The target is a cupin domain-containing protein from Flavobacteriaceae; cupins are a large family built around a beta-barrel. The binder is an antibody Fv with a heavy chain (HC) and a light chain (LC), each numbered sequentially from its first residue. Every structure and every ranking here is computed, and nothing has been measured in a laboratory.

Target sequence: MYAIAIDNTIAQQPFDGLQIEHLVKTPSLEILSISLARDTVFPKHISPKDVHLVVLEGSIDFYIENQIVTLTVQQHFGFSKGVEHWVKANTDAKFLIIR

Starting design: VH: QVQLQESGPGLVKPSETLSLTCTVSGGSISSSYRVWGWIRQPPGKGLEWIGSIYSDLSAYYNPSLKSRVTISVDTSKNQFSLKMNSMTAADTAVYYCARGIHLGAEDFGPSDILWLDYWGQGTLVTVSS VL: QSALTQPPSVSGAPGQRVAISCTGSSANVGGGSTIHWYQQLPRTAPKLLIYGDDVRRSGVPDRFSGSQSGTSASLVITGLQPEDEADYFCQSYESSLGTIVFGTGTKVTVL

Here is the predicted structure of the unmutated complex.
């Protein structure tokens, strides 16, 4: 017996500061759904795993190693575990963290 | 937007157990990267963290209170609760519930980054002899 | 368990600058731990003011700023206004104990 459901987490996340939700959490894969309201900062932190970031909506500035990488819809950016980074939303923005 | 509201008795007798409930609306208590905390403030004094519970139901307590505090979650009611045994006059305070966001590697250890972005209005609990 | 020490009070006239220190140890300030600041207006609950050492919450005026260096953090209010009269608390997380740590609190008085 199986339950099959469409996950609407991304669509239902509000733009209200920083919102973080799991889409997938298994021993081998974690996918986070991030929502940032315009001008919100995701403060400095590190990831425990190598990360692939995919922008779904809006525009963000990604700060890492004294660089600024501006990312918009459908752009992908990868970075290593343990490297300090932070994010600022230029608009209301949604992106995935895959690790 | 998330709202938190404390409920419970305003008066507790010495040696008895305080029970408070925080009702969460505008968000799910089961949401990831959230922490749900209880903080108290004796009249005219500072803030004291009592304890916190995470979405995986792990709980952490102020070492000075841990022997008499339990925090629990009722996901069906979207609530979390505080029980504090053996109340004394020194426990008279305003009790706040709060939601926090943490950015740690929760799967692999404690977080160095945790802030409390929404607070309840607080409820005064008086311990009368 | 370490505590975060703040001055009990600071004061200034309208338009002046005040600074509130928050001093701890390597276990709870710096070294990966960040400082957050809360404003508590009289007879109200605390409200988040600054998180991640220096990030203002949406709606917080830019006359509020935070910084962190060594085992100390600072909240600065420039252009002090009467409505800034409140208690201010810093907060960190002590990862070795899994505990939330609040500062001792500072009352800001506007003269």
């Amino acid at each position: 017996m199986y339950a099959i459901a469409i996950d609407n987490t991304i669509a239902q996340q509000p733009f209200d500061g920083l919102q973080i939700e799991h889409l997938v959490k298994t021993p081998s894969l974690e996918i986070l759904s991030i929502s940032l309201a315009r001008d919100t900062v995701f403060p400095k932190h590190i990831s425990p795993k190598d990360v692939h970031l995919v922008v779904l909506e809006g525009s963000i500035d990604f700060y890492i190693e004294n660089q600024i990488v501006t990312l918009t819809v459908q752009q992908h950016f990868g970075f290593s575990k343990g490297v300090e980074h932070w994010v600022k939303a230029n608009t209301d923005a949604k992106f995935l963290i895959i690790r | 937007q998330v709202q938190l509201q404390e409920s419970g008795p305003g008066l507790v007798k010495p040696s008895e157990t305080l029970s408070l409930t925080c009702t969460v609306s505008g968000g799910s208590i089961s949401s990831s990267y959230r922490v749900w905390g209880w903080i108290r403030q004796p009249p005219g004094k500072g803030l004291e963290w009592i304890g916190s519970i995470y979405s995986d139901l792990s709980a952490y307590y102020n070492p000075s209170l841990k022997s008499r505090v339990t925090i629990s979650v009722d996901t069906s009611k979207n609530q979390f609760s505080l029980k504090m045994n053996s109340m004394t006059a020194a426990d008279t305070a305003v009790y706040y519930c709060a939601r926090g966001i943490h950015l740690g590697a929760e799967d692999f250890g404690p977080s160095d980054i945790l802030w409390l972005d929404y607070w309840g209005q607080g409820t005064l609990v008086t311990v009368s002899s | 368990q370490s505590a975060l020490t703040q001055p009990p009070s600071v004061s200034g006239a309208p338009g002046q600058r005040v600074a509130i220190s928050c001093t701890g140890s390597s276990a709870n300030v710096g070294g990966g731990s960040t400082i957050h600041w809360y404003q508590q207006l009289p007879r109200t609950a605390p409200k988040l003011l600054i998180y991640g050492d220096d990030v203002r919450r949406s709606g917080v005026p830019d006359r509020f700023s935070g910084s962190q260096s060594g085992t100390s953090a600072s909240l600065v209010i420039t252009g002090l206004q009467p409505e800034d009269e409140a208690d201010y608390f810093c907060q960190s997380y002590e990862s070795s104990l899994g505990t939330i740590v609040f500062g001792t609190g500072t009352k800001v008085t506007v003269l």

In the modelled complex, the starting design sits mostly on its heavy chain. In CDR-H1, S31 hydrogen-bonds to target E21 and S32 to target H22. Y33 packs against target I20, H22 and L32 and hydrogen-bonds to E30 and R99, while R34 bonds to Q19 and the backbone of I20 and forms a salt bridge with E21. In CDR-H3, L103 and W115 cover nonpolar target residues around L18, F42 and P43, D107 pairs with K25, I113 packs against H45, and Y118 hydrogen-bonds to D16. The light chain adds Y51, which bonds to the backbone of target V41 and packs against P43, and V55, which rests on V41. This design is the first template; a variant replaces it only by ranking better.

## Variant 1: HC R34F + R99M + L103P

R34 holds target Q19, I20 and E21, L103 packs against target F42 and P43, and HC R99 only grazes target Q19. With all three changed, the variant ranks worse, and the template stays. F34 makes only slight contact with target I20 and E21, P103 keeps F42 but loses P43, and M99 finds no lasting partner. The pose shifts, and HC D107 gains a salt bridge with target R99. A likely factor is that phenylalanine can neither hydrogen-bond through its side chain nor answer the charge of E21.

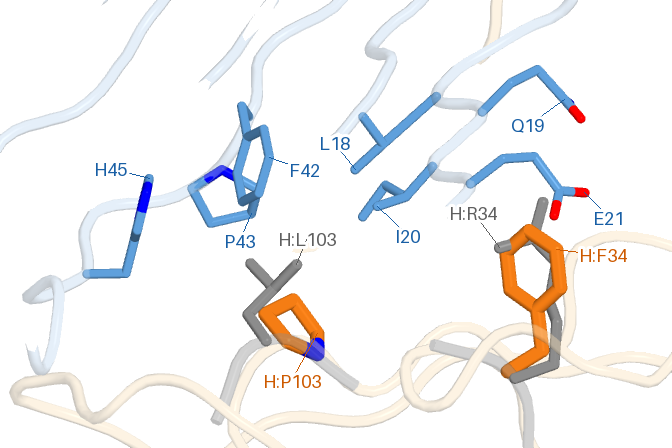
HC R34F and L103P, with old side chains in gray, new ones in orange and target residues including I20, E21, F42 and P43 in blue. Each close-up shows one of several predicted models, with close polar atoms joined by dashes; the text counts only contacts that most of the models share.

## Variant 2: HC L103H + LC V55I

L103 covers target F42 and P43; LC V55 rests on target V41. Changing both leaves computed binding about level, so the template is kept. H103 now packs against target L18, I20 and F42, and I55 reaches P43 as well as V41. Elsewhere, HC S32 trades its hydrogen bond to H22 for one to E21, and HC Y33 loses L32 and R99. Gains and losses may simply offset each other.

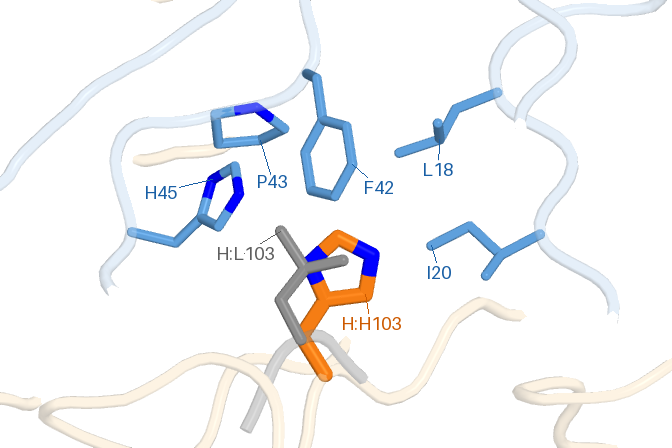
HC L103H beside target L18, I20, F42, P43 and H45.

## Variant 3: HC R34W + LC Y51W

This variant puts tryptophan at two anchoring positions: R34, with its bonds and salt bridge to target Q19, I20 and E21, and LC Y51, which bonds to the V41 backbone and packs against P43. It is a far poorer predicted binder, and the template holds. The model no longer settles on a trustworthy pose, so there are no new contacts to interpret. Tryptophan cannot replace arginine's positive charge beside E21, which may contribute, but the two changes cannot be separated.

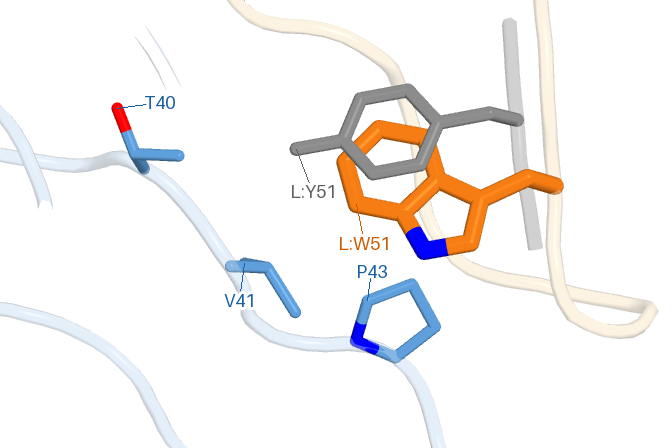
LC Y51W near target T40, V41 and P43.

## Variant 4: HC Y33G + HC W115M + LC Y51F

Y33 touches target I20, H22, E30, L32 and R99; W115 packs against L18 and P43; LC Y51 bonds to the backbone of V41 and packs against P43. Together, the three changes are predicted to destabilize the complex severely, and the template is unchanged. Again no reliable pose emerges. Glycine has no side chain to fill Y33's place, and phenylalanine lacks the hydroxyl of Y51; either loss could matter.

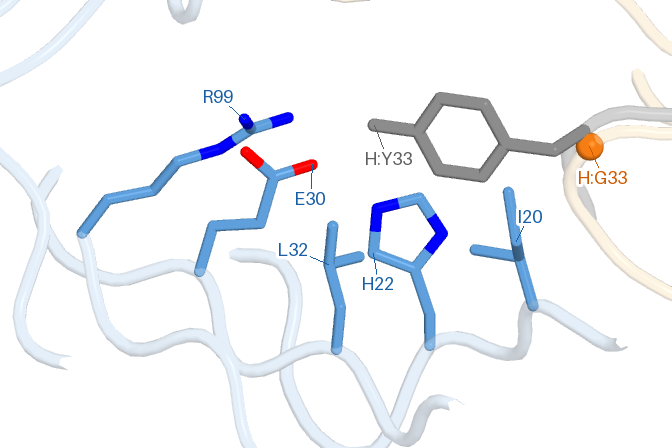
HC Y33G laid onto the earlier design's pose, with target I20, H22, E30, L32 and R99.

## Variant 5: HC L103I + E106L + Y118R

L103 packs against target F42 and P43, E106 has no steady target contact, and Y118 hydrogen-bonds to target D16. The combined variant ranks about the same, so the template does not change. I103 packs against I20, F42 and H45, L106 remains without a partner, and R118 makes only slight contact with D16. HC S32 again moves its hydrogen bond from H22 to E21. The extra packing by I103 may compensate for the weaker contact at D16.

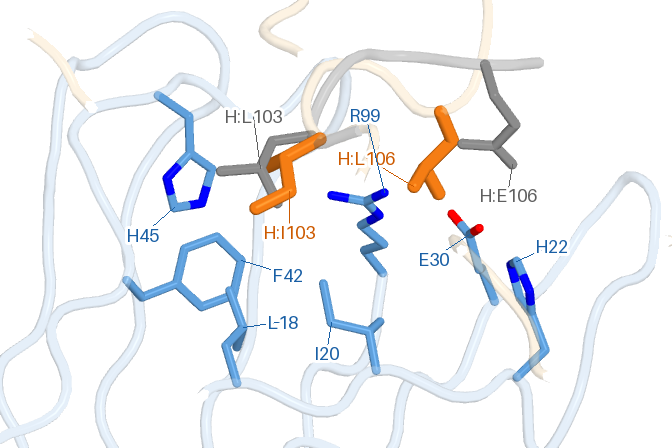
HC L103I and E106L, with target residues including I20, F42 and H45.

## Variant 6: HC R34Q + A105P

R34 carries the bonds to target Q19 and I20 and the salt bridge to E21; A105 has slight contact with target P48. The pair outperforms the template by a wide margin in silico and becomes the new template. Q34 keeps only the bond to Q19, and P105 has no steady contact. The pose shifts: HC Q1 packs against D16, V2 bonds to it through its backbone, and S32 bonds to E21 rather than H22, while Y33 gives up L32 and R99. The contacts do not fully explain so large a gain, and neither change can claim it alone.

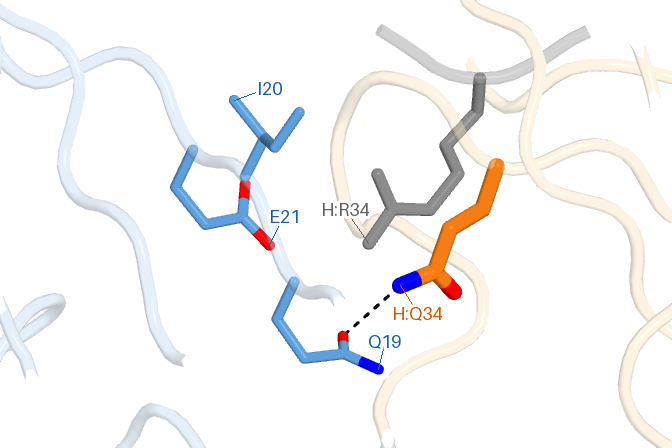
HC R34Q beside target Q19, I20 and E21.

## Variant 7: HC Y33L + F108A

In the new template, Y33 packs against target I20 and H22 and hydrogen-bonds to H22. F108 packs against a mostly nonpolar group: target I20, L32, F42 and H45. Changing both makes computed binding go down sharply, and the template stands. L33 keeps the packing but not the hydrogen bond, and A108 has only slight contact with H45 and I46. HC E106 gains a salt bridge with K25 but also lies near the like-charged E30. Alanine is probably too small to cover what phenylalanine covered.

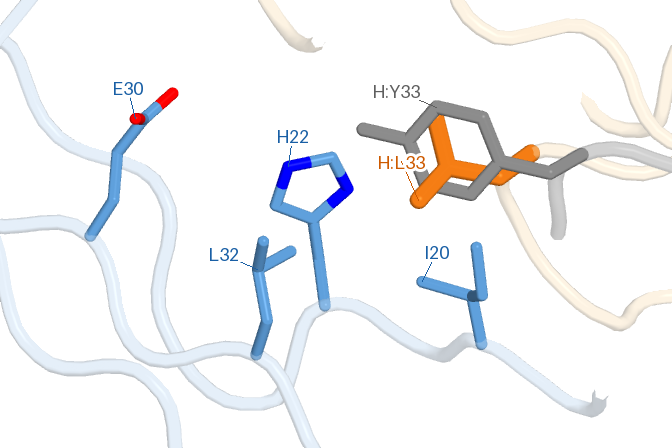
HC Y33L with target I20, H22, E30 and L32.

## Variant 8: HC L103I + F108L

L103 again covers target F42 and P43, and F108 covers I20, L32, F42 and H45. This variant ranks far worse and is not carried forward. I103 packs against I20 and F42, while L108 retains F42 and H45 but loses I20 and L32. Leucine is nonpolar but lacks an aromatic ring, so reduced coverage at 108 is a plausible cause, though not an isolated one.

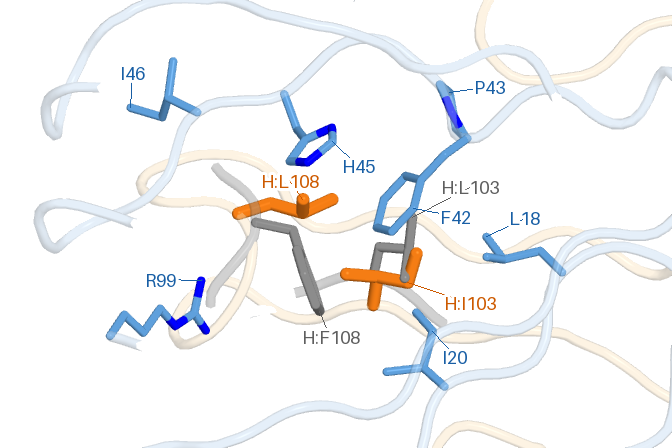
HC L103I and F108L among target residues including I20, F42, P43 and H45.

## Variant 9: HC S31E + G109A

S31 hydrogen-bonds to target E21, and G109 shares a backbone-to-backbone hydrogen bond with target I46. With both altered, the variant is predicted to destabilize the complex strongly, leaving the template in place. E31 now sits near E21, A109 loses its steady contact, and the pose shifts. The bonds from S32 to E21 and from Q34 to Q19 disappear, while Y33 regains L32 and R99. Repulsion between two negative charges is a reasonable suspect.

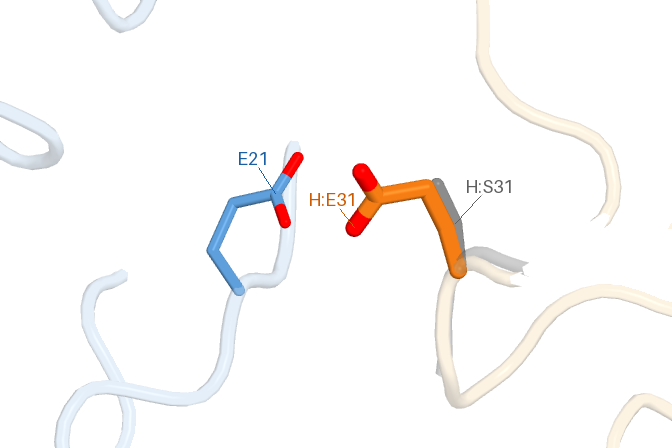
HC S31E near target E21, with the old binder laid onto the new pose.

## Variant 10: HC I101V + F108Y

I101 has slight contact with target L18, and F108 packs against I20, L32, F42 and H45. The variant is a far poorer predicted binder, so the template persists. V101 behaves like I101, but Y108 packs against K44 and H45 instead of the nonpolar residues. HC L103 also loses P43, and D107 loses its backbone bond to target R99. The added polar hydroxyl may suit that nonpolar group badly.

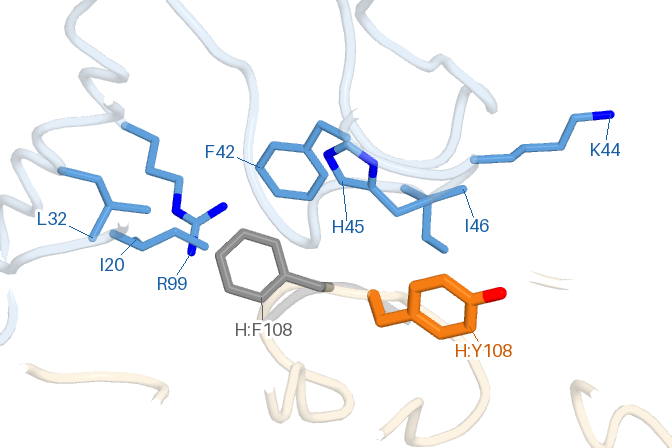
HC F108Y with target residues including I20, L32, F42, K44 and H45.

## Variant 11: HC S31T + F108N + I113N

S31 bonds to target E21, F108 packs against I20, L32, F42 and H45, and I113 has slight contact with P43. The triple change underperforms heavily in silico; the template remains. T31 keeps the bond and also packs against E21, but N108 has no steady contact and N113 only grazes K44. The pose shifts, and S32 loses its bonds to E21. Polar asparagine is a poor stand-in for phenylalanine's nonpolar surface, which may account for part of the drop.

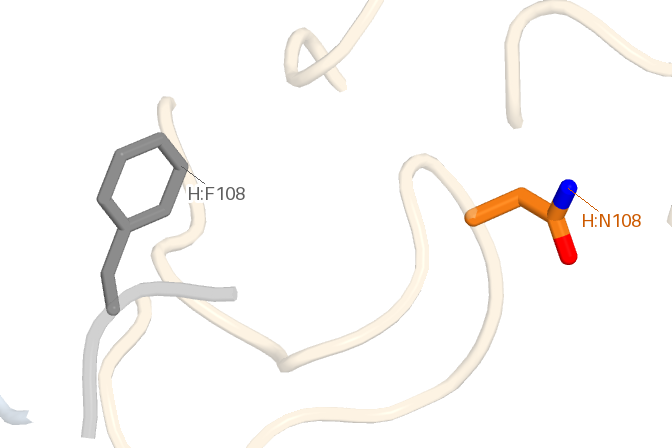
HC F108N, with the old binder laid onto the new pose and no target residue close enough to be drawn.

## Variant 12: HC S111V + LC S33A + LC T34P

None of these three residues has a steady target contact. Computed binding is essentially unchanged, and the template stays. The new side chains touch nothing either, although LC Y51 gains packing against target V41. Little change is unsurprising for positions away from the contacts.

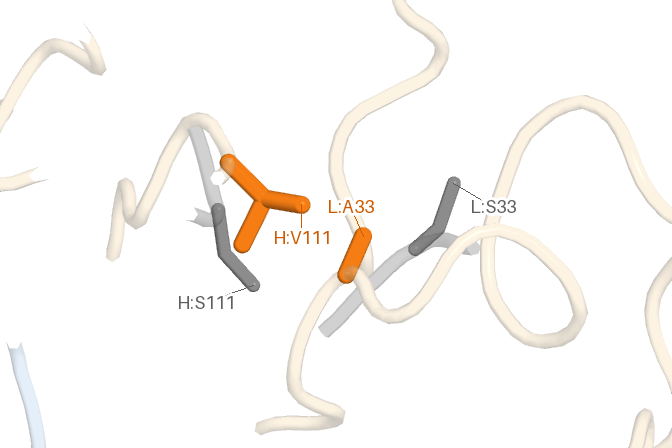
HC S111V and LC S33A, with no target residue close enough to be drawn.

## Variant 13: LC V29I + T34P + V55A

V29 and T34 do not steadily touch the target, while V55 packs against target V41. This light-chain variant ranks better and becomes the template. A55 still packs against V41, I29 and P34 remain without contacts, and LC Y51 gains packing against V41. That same gain accompanied no improvement in the previous variant, so the contacts leave the result unexplained, and no single change earns the credit.

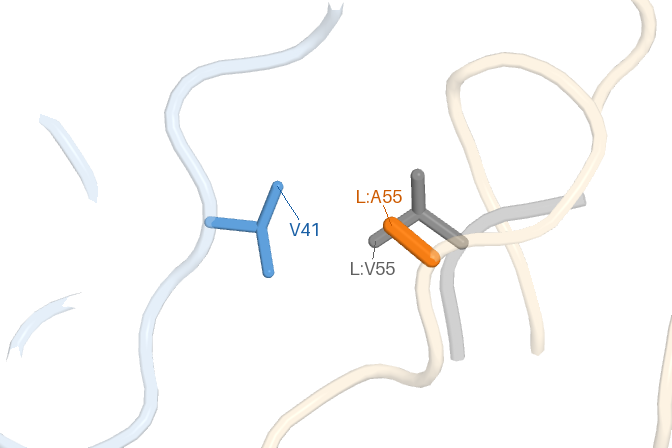
LC V55A beside target V41.

## Variant 14: HC I113N + LC Y51I + LC S58D

I113 has slight contact with target K44 and H45, and S58 with target R38. LC Y51 bonds to the V41 backbone and packs against V41 and P43. Computed binding goes down by a large margin, and the template is retained. No dependable pose remains. Isoleucine has no hydroxyl with which to keep Y51's hydrogen bond, a likely but not isolated contributor.

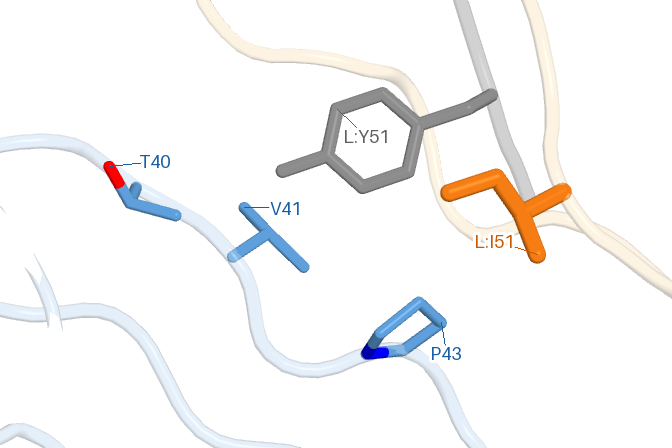
LC Y51I near target T40, V41 and P43.

## Variant 15: HC D107G + F108L + P110V

D107 bonds to target R99 through its backbone, though its charge lies near the like-charged E30. F108 packs against I20, L32, F42 and H45, and P110 against I46. The variant ranks far worse, so the template is kept. G107 and L108 make only slight contact with I46, while V110 still packs there. The pose shifts, and Q34 loses Q19. Losing the aromatic coverage at 108 probably hurts, but the three changes remain entangled.

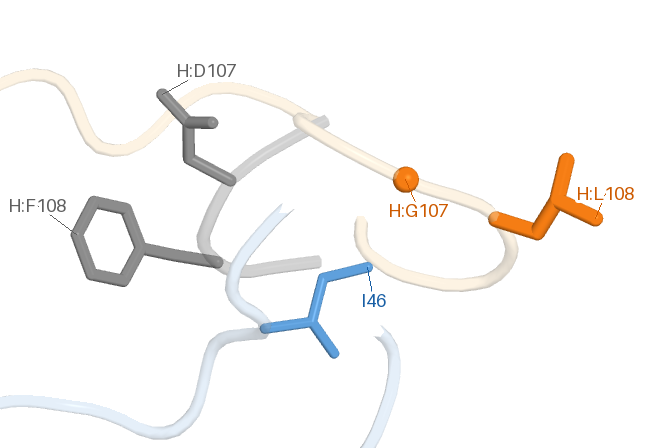
HC D107G and F108L near target I46, with the old binder laid onto the new pose.

## Variant 16: HC G109M + Y118F

G109 shares its backbone hydrogen bond with target I46; Y118 bonds to and packs against target D16. Changing both yields a poorer predicted binder, and the template is not replaced. M109 keeps the backbone bond and adds packing against I46 and P48, whereas F118 packs against D16 without the hydrogen bond. That loss may contribute, but Y118R also lost it in an earlier template without an overall penalty, so the cause stays open.

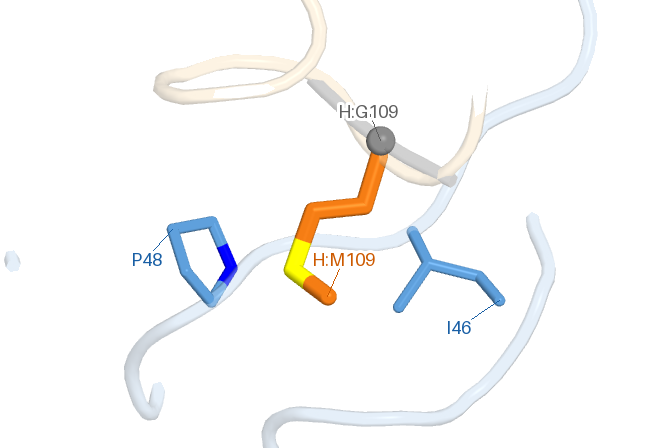
HC G109M beside target I46 and P48.

## The overall best

The best design is the template from variant 13, carrying HC R34Q + A105P and LC V29I + T34P + V55A. It ranks far better than the starting design, with a confidently modelled interface.

Final design: VH: QVQLQESGPGLVKPSETLSLTCTVSGGSISSSYQVWGWIRQPPGKGLEWIGSIYSDLSAYYNPSLKSRVTISVDTSKNQFSLKMNSMTAADTAVYYCARGIHLGPEDFGPSDILWLDYWGQGTLVTVSS VL: QSALTQPPSVSGAPGQRVAISCTGSSANIGGGSPIHWYQQLPRTAPKLLIYGDDARRSGVPDRFSGSQSGTSASLVITGLQPEDEADYFCQSYESSLGTIVFGTGTKVTVL

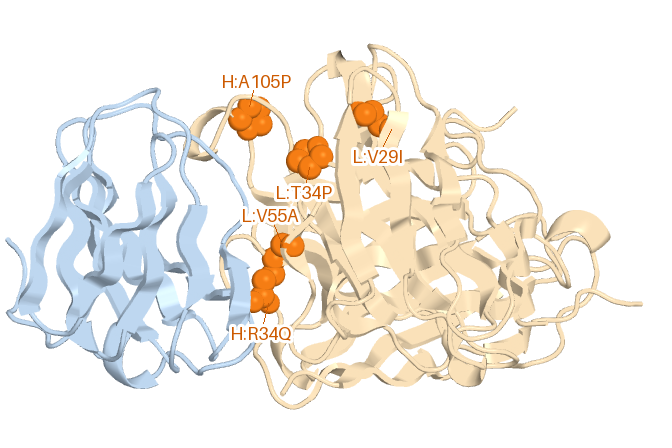
The whole final complex, target in pale blue and binder in pale orange, with the side chains that differ from the start as orange spheres.

## What this target wants from a binder

The predictions favor a large, nonpolar aromatic at HC 108, facing target I20, L32, F42 and H45. Alanine, leucine, tyrosine and asparagine there all come with large losses, though always beside other changes. At HC 34, neutral, polar glutamine appears in the strongest gain, while phenylalanine and tryptophan appear in losses; a salt bridge to E21 does not seem essential.

Keeping tyrosine at HC 33 and LC 51 is also favored, since each combines packing with hydrogen bonding and every variant that replaces either one falls far behind. HC 103 is more forgiving: histidine and isoleucine can both hold F42, and isoleucine's one large loss came with F108L. A small residue is enough at LC 55, against V41.

Near target E21, a hydrogen-bonding serine looks safer than a negative charge. HC 109 is best left as glycine for now, with its backbone bond to I46, although neither replacement was tried alone. At HC 118, tyrosine offers D16 both a hydrogen bond and packing, but its importance is uncertain. Testing single changes at these positions would show which of these inferences hold up.